Side-chain replacements in a minibinder against a Rhodospirillales acyltransferase

The target was a PEP-CTERM/exosortase system-associated acyltransferase from Rhodospirillales, or possibly one domain of it: MSELRLVDLFHHHFEVAEATTDELKLKAFRLRYQVYCVENSFEPKNLEGLERDIYDGHSLHGLLIHRASGNVAGGVRLVRSRPNDPLRSFPLQEFSDDPAFCDRRRFPLAHTAEVSRFAISRDFRRRFSDTAYGDNSPGRPLVMQHITLGLMRAIMEISRAHDITDWLAVMEPALLRLLQRVGIFYAPIGGLIEHHGLRQPCAANIEEMVATSREHNFDCYEVMTDSGRLAERRTLVAA

The starting binder had 79 residues: SEMEEKFREFFEEIREVGPKNLEELIEMLKEFVRENNLTFMEVWDLAYFLVDENPELDPSMKEVFIILYELDKVVDEQQ

This is the structural model for those sequences.
């Protein structure tokens, strides 16, 4: 027992998948519907039972699958730039005017994506009492921290496969604090905004974030980077 | 639910017996899984009950994952 690394335990329980097929994308959209339309009323309900928006057409979708049950434990989206309309690429551009997000040396369009639609399956958040559940409050149990870390692993894998070097996000402050506790640091950009409650626009350079995570929480760094492999420089074949 | 009442009764027993370490706790959990023929998702419910309803046990994230890993083996053997 004491010889098992957290990354080995993670791999035993979970598989990361990019949703590249219509079948997998439907699983992502159904999970988003449950979380964003049914549980939180952030988005309108519909007859299809799917939560989708105009950004999905230029997005990459990550899923965390619980191996033993085959159930989807969570999902997350990376929204890429639109080369034909760069000022309307990312959801955050709808409600943040901070000039830092337009700095193309810091955030090159081809290598920057916005993390959004973070969702954890209610089967993996379930409690005996609905009153103890809360929404996304900071009192979440430790089991949810494993899913959160797994979703960070998912976007690490997808980012490496698609040459993404920088993440933008607009996060609940509670999620930002949860990530900090597991050693994952996003830098706030500008002040809090109102979008489905208070949100903090933020960003992370992946190389810098990984280096900091390695220092602050080595076990979680190992899960997120597959013991450093996802942080290593590699030559892209398609170049 | 009936399973939730079983979890409560079991963890009252756990608190009375007072396992000395993680390994003893895991063996008690394994016996419970076998006796009730729990599914993989019910093992996850048991882990939630352990963490959420028993703060005095104070398991770390790694300890919860070790517990889930060991309990998955029991469920697998019953399949």
């Amino acid at each position: 027992m004491s010889e098992l690394r957290l990354v080995d335990l993670f791999h035993h329980h979970f598989e990361v998948a990019e949703a590249t097929t219509d079948e997998l994308k439907l699983k992502a959209f159904r999970l988003r519907y449950q979380v964003y339309c049914v549980e939180n009323s952030f988005e309108p309900k519909n007859l299809e039972g799917l939560e989708r928006d105009i950004y999905d057409g230029h997005s990459l979708h990550g899923l965390l699958i619980h191996r033993a049950s085959g159930n989807v434990a969570g999902g997350v989206r990376l929204v890429r730039s639109r080369p034909n309309d760069p000022l309307r690429s990312f959801p955050l551009q709808e409600f943040s005017d901070d000039p830092a997000f337009c700095d193309r040396r810091r955030f090159p369009l081809a290598h920057t994506a916005e993390v959004s639609r973070f969702a954890i399956s209610r089967d993996f958040r379930r409690r005996f009492s609905d009153t103890a559940y809360g929404d996304n409050s900071p009192g979440r149990p430790l089991v949810m921290q494993h899913i959160t870390l797994g979703l960070m692993r998912a976007i690490m894998e997808i980012s490496r496969a698609h040459d993404i070097t920088d993440w933008l996000a607009v996060m609940e402050p509670a999620l930002l604090r949860l990530l900090q506790r597991v050693g994952i640091f996003y830098a706030p950009i500008g002040g809090l905004i109102e979008h489905h409650g208070l949100r903090q626009p933020c960003a992370a350079n992946i190389e810098e974030m990984v280096a900091t995570s390695r220092e602050h929480n080595f076990d979680c760094y190992e899960v997120m980077t597959d013991s450093g492999r996802l942080a290593e420089r590699r030559t892209l074949v398609a170049a | 639910s009936e399973m939730e009442e079983k979890f409560r009764e079991f963890f009252e027993e756990i608190r009375e017996v007072g396992p000395k370490n993680l390994e003893e706790l895991i063996e008690m959990l394994k016996e419970f899984v076998r006796e009730n023929n729990l599914t993989f998702m019910e093992v996850w419910d048991l882990a939630y009950f352990l963490v959420d309803e028993n703060p005095e046990l104070d398991p770390s994230m790694k300890e919860v994952f070790i517990i889930l890993y060991e309990l998955d083996k029991v469920v697998d053997e019953q399949q």

The site combined hydrophobic side chains with several histidines. The binder's third helix laid W44 against target F14, H66, F124 and V143, and F49 against target loop residue F128. Its fourth helix set F65 among target L6, L9, F10, H13, F14 and H146. All structures and outcomes came from computer prediction and scoring, with nothing measured at the bench. Each design was built on and compared with the reference, meaning the best binder so far.

The first design, D72Q in the fourth helix, outperformed the starting binder in silico. Aspartate had hydrogen-bonded to target H13, whereas glutamine rested against target A68. Binder W44 also gained contact with target I147, although Y69 lost several interactions. The longer, neutral side chain may have better suited the nonpolar alanine. This design became the reference.

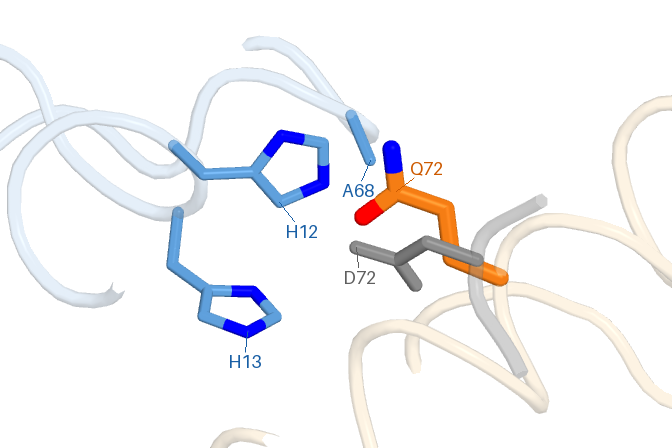
D72Q near target H12, H13 and A68, with the old side chain gray, the new one orange and target residues blue. In every panel, a dashed line is a polar contact in that particular model; the text goes by what most predictions agree on, which may be fewer bonds.

With M61T, in the same helix, predicted binding was much weaker. Methionine had lain against target L142, Q145 and H146. Threonine kept H146, reached L6 and hydrogen-bonded to Q145, but left L142. A short, polar side chain may have been a poor substitute for that hydrophobic contact in this setting, and M61 stayed.

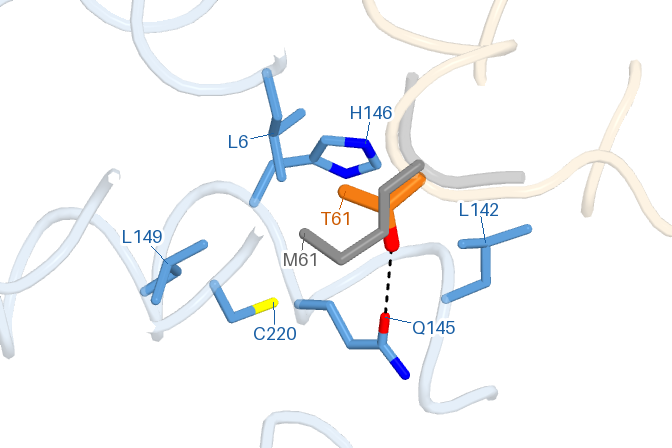
M61T with target L6, L142, Q145 and H146.

V51A, in the third helix, was predicted to be helpful. Valine had leaned on target P141, while alanine only grazed L142. Elsewhere, binder F11 and E53 gained contact with target F128, and F49 with target R127, while M41 lost target D123. Removing bulk perhaps let the binder settle closer to the F128 loop. V51A was carried forward.

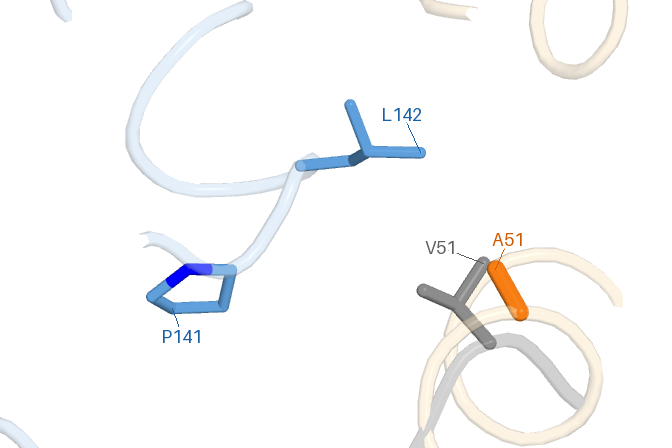
V51A beside target P141 and L142.

F65L left predicted binding about the same. Leucine retained target L9, F10, H13 and H146, along with the backbone hydrogen bond to H13, but no longer reached L6 or F14. A smaller hydrophobic side chain apparently covered enough of this patch. With no clear gain, the reference kept F65.

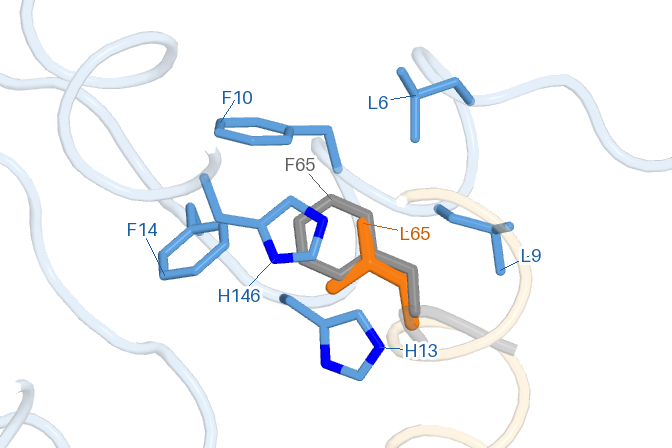
F65L among target L6, L9, F10, H13, F14 and H146.

The design combining A51S and K62A was inferior by the score. Serine had no consistent partner where alanine had brushed target L142. In the fourth helix, lysine had hydrogen-bonded to the backbone of target S2 and L4, which an alanine side chain cannot do. Binder F11 and F49 also lost contacts with the target's F128 loop. Either replacement could have been responsible, and neither was kept.

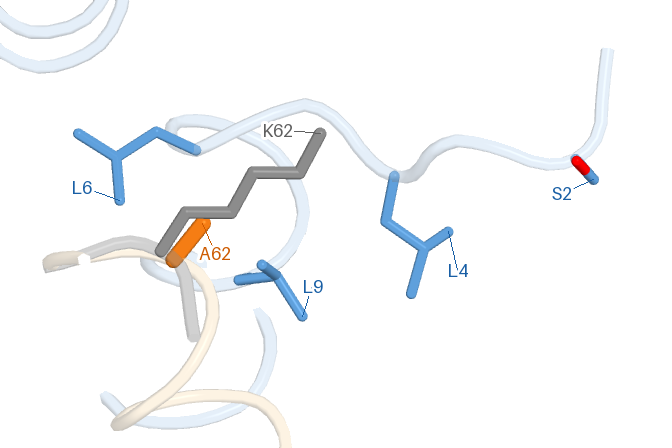
K62A with target S2, L4, L6 and L9.

Together, E53D and V64D gave a design expected to be a much weaker binder. The shorter acid at 53 no longer reached target F128. At 64, a valine against target H146 gave way to an aspartate that met V143 and hydrogen-bonded to the L142 backbone, and binder Y48 lost its hydrogen bond to target H146. Placing a charge by hydrophobic residues was a plausible cost, though its effect was not isolated. Both replacements were dropped.

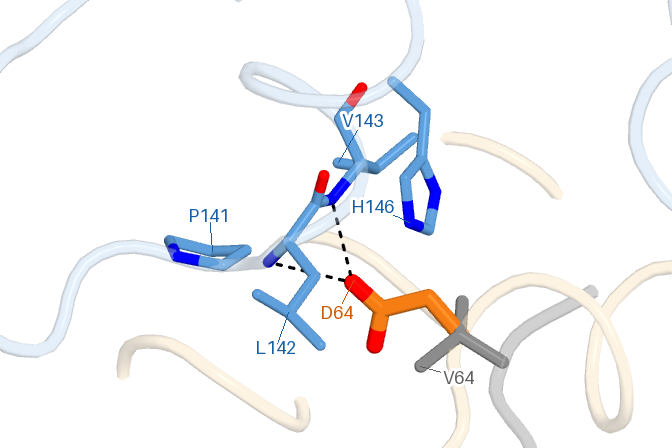
V64D near target P141, L142, V143 and H146.

E53K was predicted to be harmless but no improvement. Lysine lay against target F128 just as glutamate had, suggesting that this contact depended more on a long side chain than on the sign of its charge. The reference was unchanged.

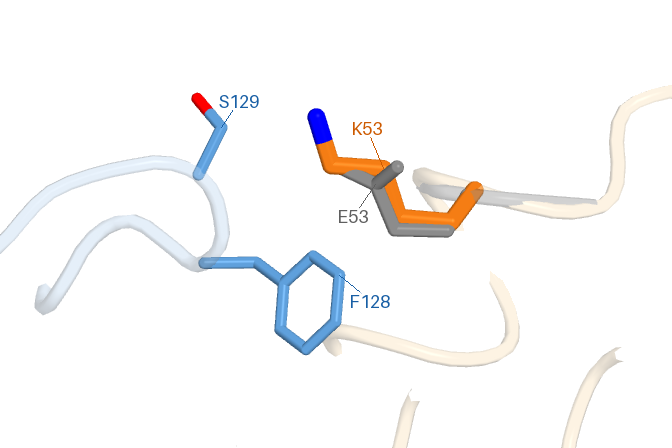
E53K beside target F128 and S129.

The pair W44Y and Q72T underperformed by a wide margin in silico. Tryptophan had spanned target F14, H66, F124 and V143, but tyrosine held only F124, including the hydrogen bond to its backbone. Glutamine, which in this reference met target A68 and hydrogen-bonded to H12, became a threonine that scarcely reached H12. Losing the broad indole ring seemed the likelier cause, but both changes thinned the interface, and both were discarded.

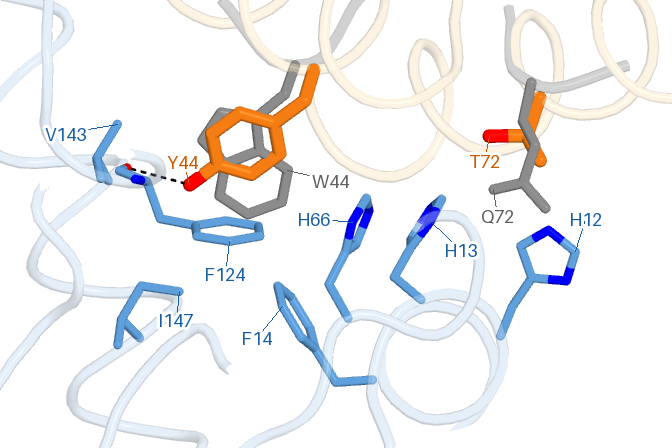
W44Y and Q72T with target H12, F14, H66, F124 and V143.

D52Y with Y69N was predicted to be very harmful. Aspartate 52, by then only skimming target P141 and L142, became a tyrosine that lay against and hydrogen-bonded to target R140. Asparagine 69 gained a hydrogen bond to target H12 but gave up the ring's contact with L9. Binder K62 formed a salt bridge with target D219 while losing its bond to S2, and binder E70 lost target M1. The new polar contacts may not have offset a looser hold on the target's N-terminus. The pair was rejected, with its separate effects unknown.

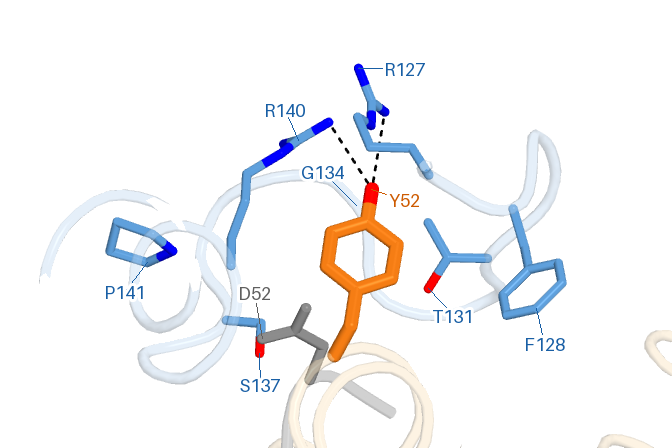
D52Y near target R127, S137, R140 and P141.

L68F, in the fourth helix, was far inferior by the score. Phenylalanine pressed against target H13, which leucine had hardly met, but binder W44 lost target H66, F11 lost target F128 and F49 lost target R126. The larger ring may have wedged the surfaces apart, gaining one contact at the expense of others. L68 was retained.

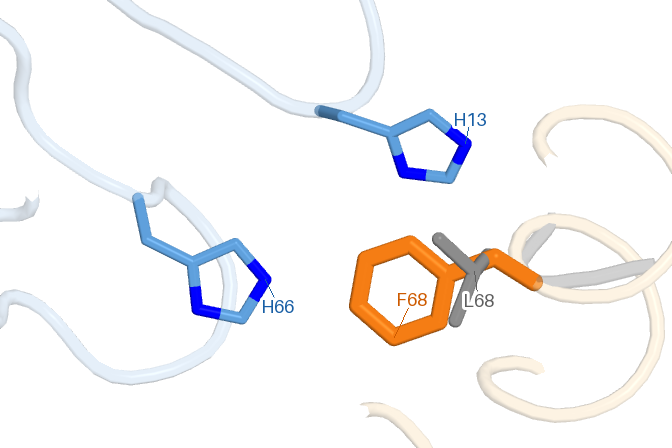
L68F with target H13 and H66.

Predicted binding was stronger with F40H and D45N, both in the third helix. Histidine kept phenylalanine's contact with target A68 and added S69. Asparagine still touched target R126, though without aspartate's salt bridge. Binder M41 regained target D123, and D52 formed hydrogen bonds to target S137 and the G139 backbone. Neutral polar side chains may have suited these loops, but neither replacement could be credited alone. Both entered the reference.

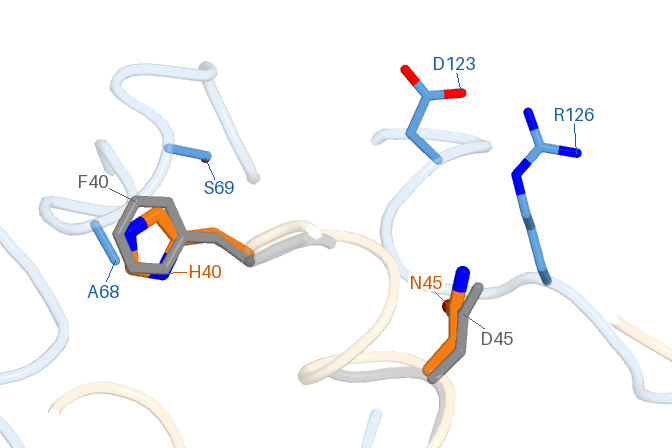
F40H and D45N with target A68, S69, D123 and R126.

F7L, in the first helix, was level with the reference by the score. Both side chains rested on target F128, so an aromatic ring seemed unnecessary here. The hydrogen bonds from binder D52 to target S137 and G139 disappeared without evident cost. F7 remained.

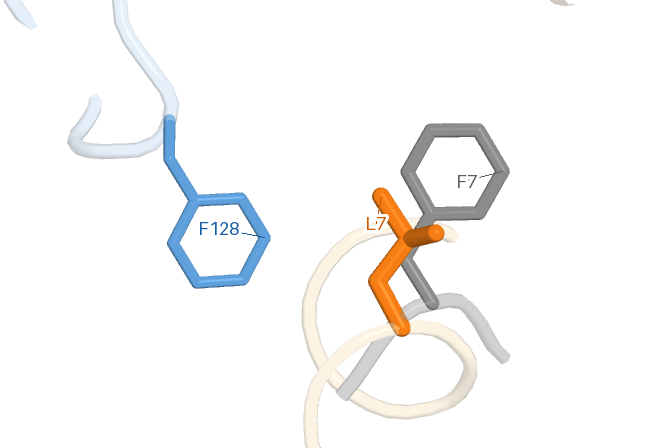
F7L beside target F128.

M61T, made again on the newer reference, was this time predicted to be harmless. Methionine had contacted target Q145, H146, V182 and C220, whereas threonine met L6 and H146 and hydrogen-bonded to the latter. Unlike before, there was no L142 contact to lose, but the contacts did not fully explain so different a result. The effect evidently depended on the rest of the binder. Methionine was kept.

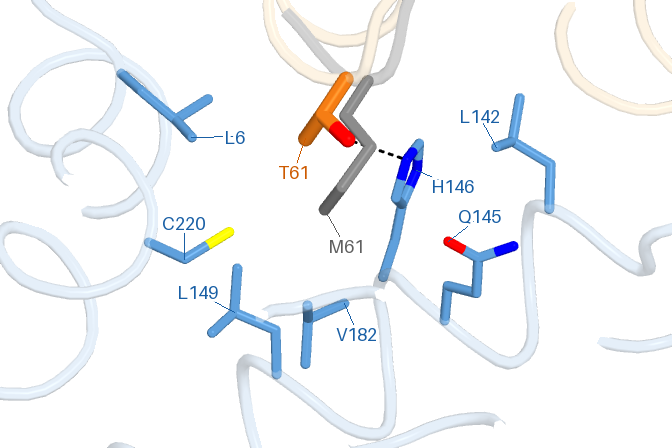
M61T with target L6, Q145, H146, V182 and C220.

F49N made little difference to predicted binding. Phenylalanine had stretched along target R126, R127 and F128. Asparagine still touched F128 and hydrogen-bonded to the backbone of R126 and F128, while binder R8 and N45 found target backbone partners too. These polar bonds may have compensated for the lost ring. The replacement was not adopted.

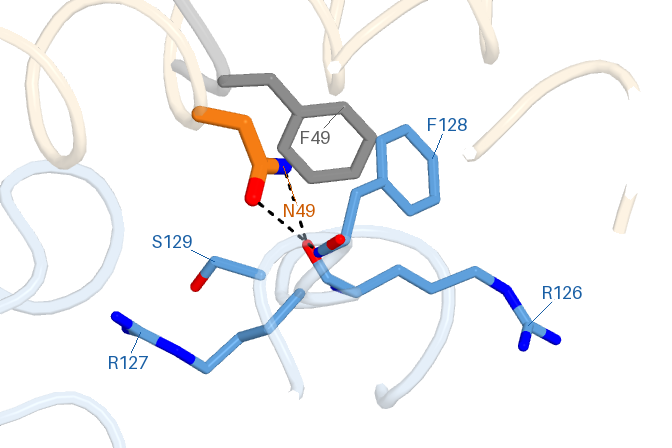
F49N along target R126, R127, F128 and S129.

S60N, in a binder loop, performed about as well as the reference in silico. Serine had only brushed target L142, and asparagine had no lasting partner, as might be expected at the edge of an interface. Contacts shifted elsewhere with no clear net effect, and S60 stayed.

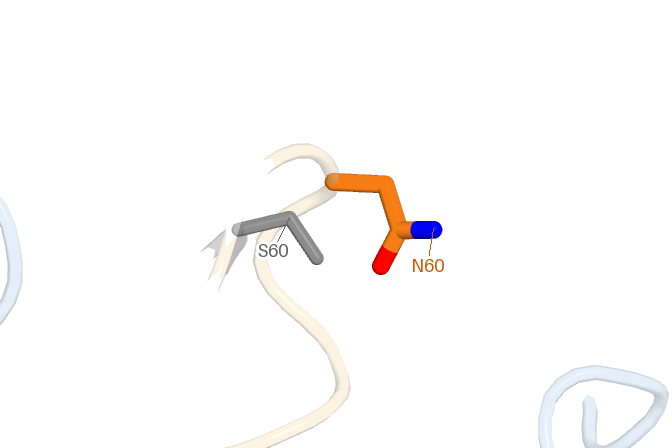
S60N, with no target residue close enough to be drawn.

I66F, in the fourth helix, was expected to give neither a stronger nor a weaker binder. Phenylalanine preserved isoleucine's contact with target L9 and added M1 and S2. Chain ends are often mobile, which may be why touching more of this one brought no benefit. The reference kept I66.

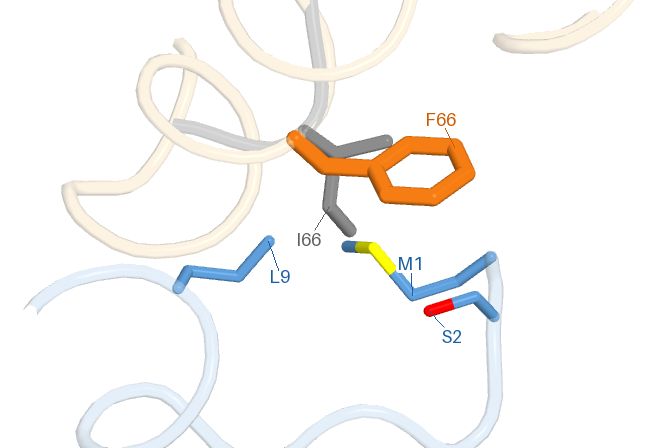
I66F with target M1, S2 and L9.

The best design overall carried F40H, D45N, V51A and D72Q. It was far superior to the starting binder by the score, and its interface was predicted with confidence. Its sequence was: SEMEEKFREFFEEIREVGPKNLEELIEMLKEFVRENNLTHMEVWNLAYFLADENPELDPSMKEVFIILYELQKVVDEQQ

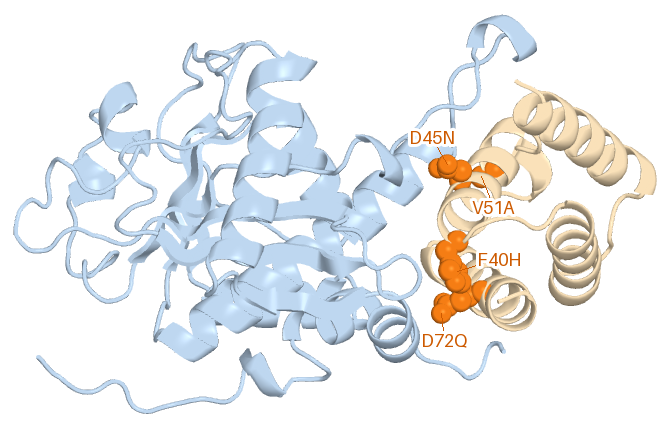
The final complex, with the target pale blue, the binder pale orange and side chains that differ from the start as orange spheres.

Taken together, the predictions favored a hydrophobic center built from the binder's third and fourth helices. W44 spread a broad ring over target F14, H66, F124, V143 and I147, while binder Y48, M61 and V64 gathered around target H146. Position 65 accepted either phenylalanine or leucine against target L9 and F10. The target's F128 loop was accommodating, tolerating leucine at binder position 7, asparagine at 49 and lysine at 53. Around the center, the predictions preferred a small alanine at 51, glutamine at 72, and histidine at 40 together with asparagine at 45.

They disfavored a bulky ring at binder position 68, and made threonine at 61 a risk that depended on context. On the less certain evidence of paired replacements, they also argued against a smaller ring at 44, a negative charge at 64, and giving up K62 or Y69 near the target's N-terminus.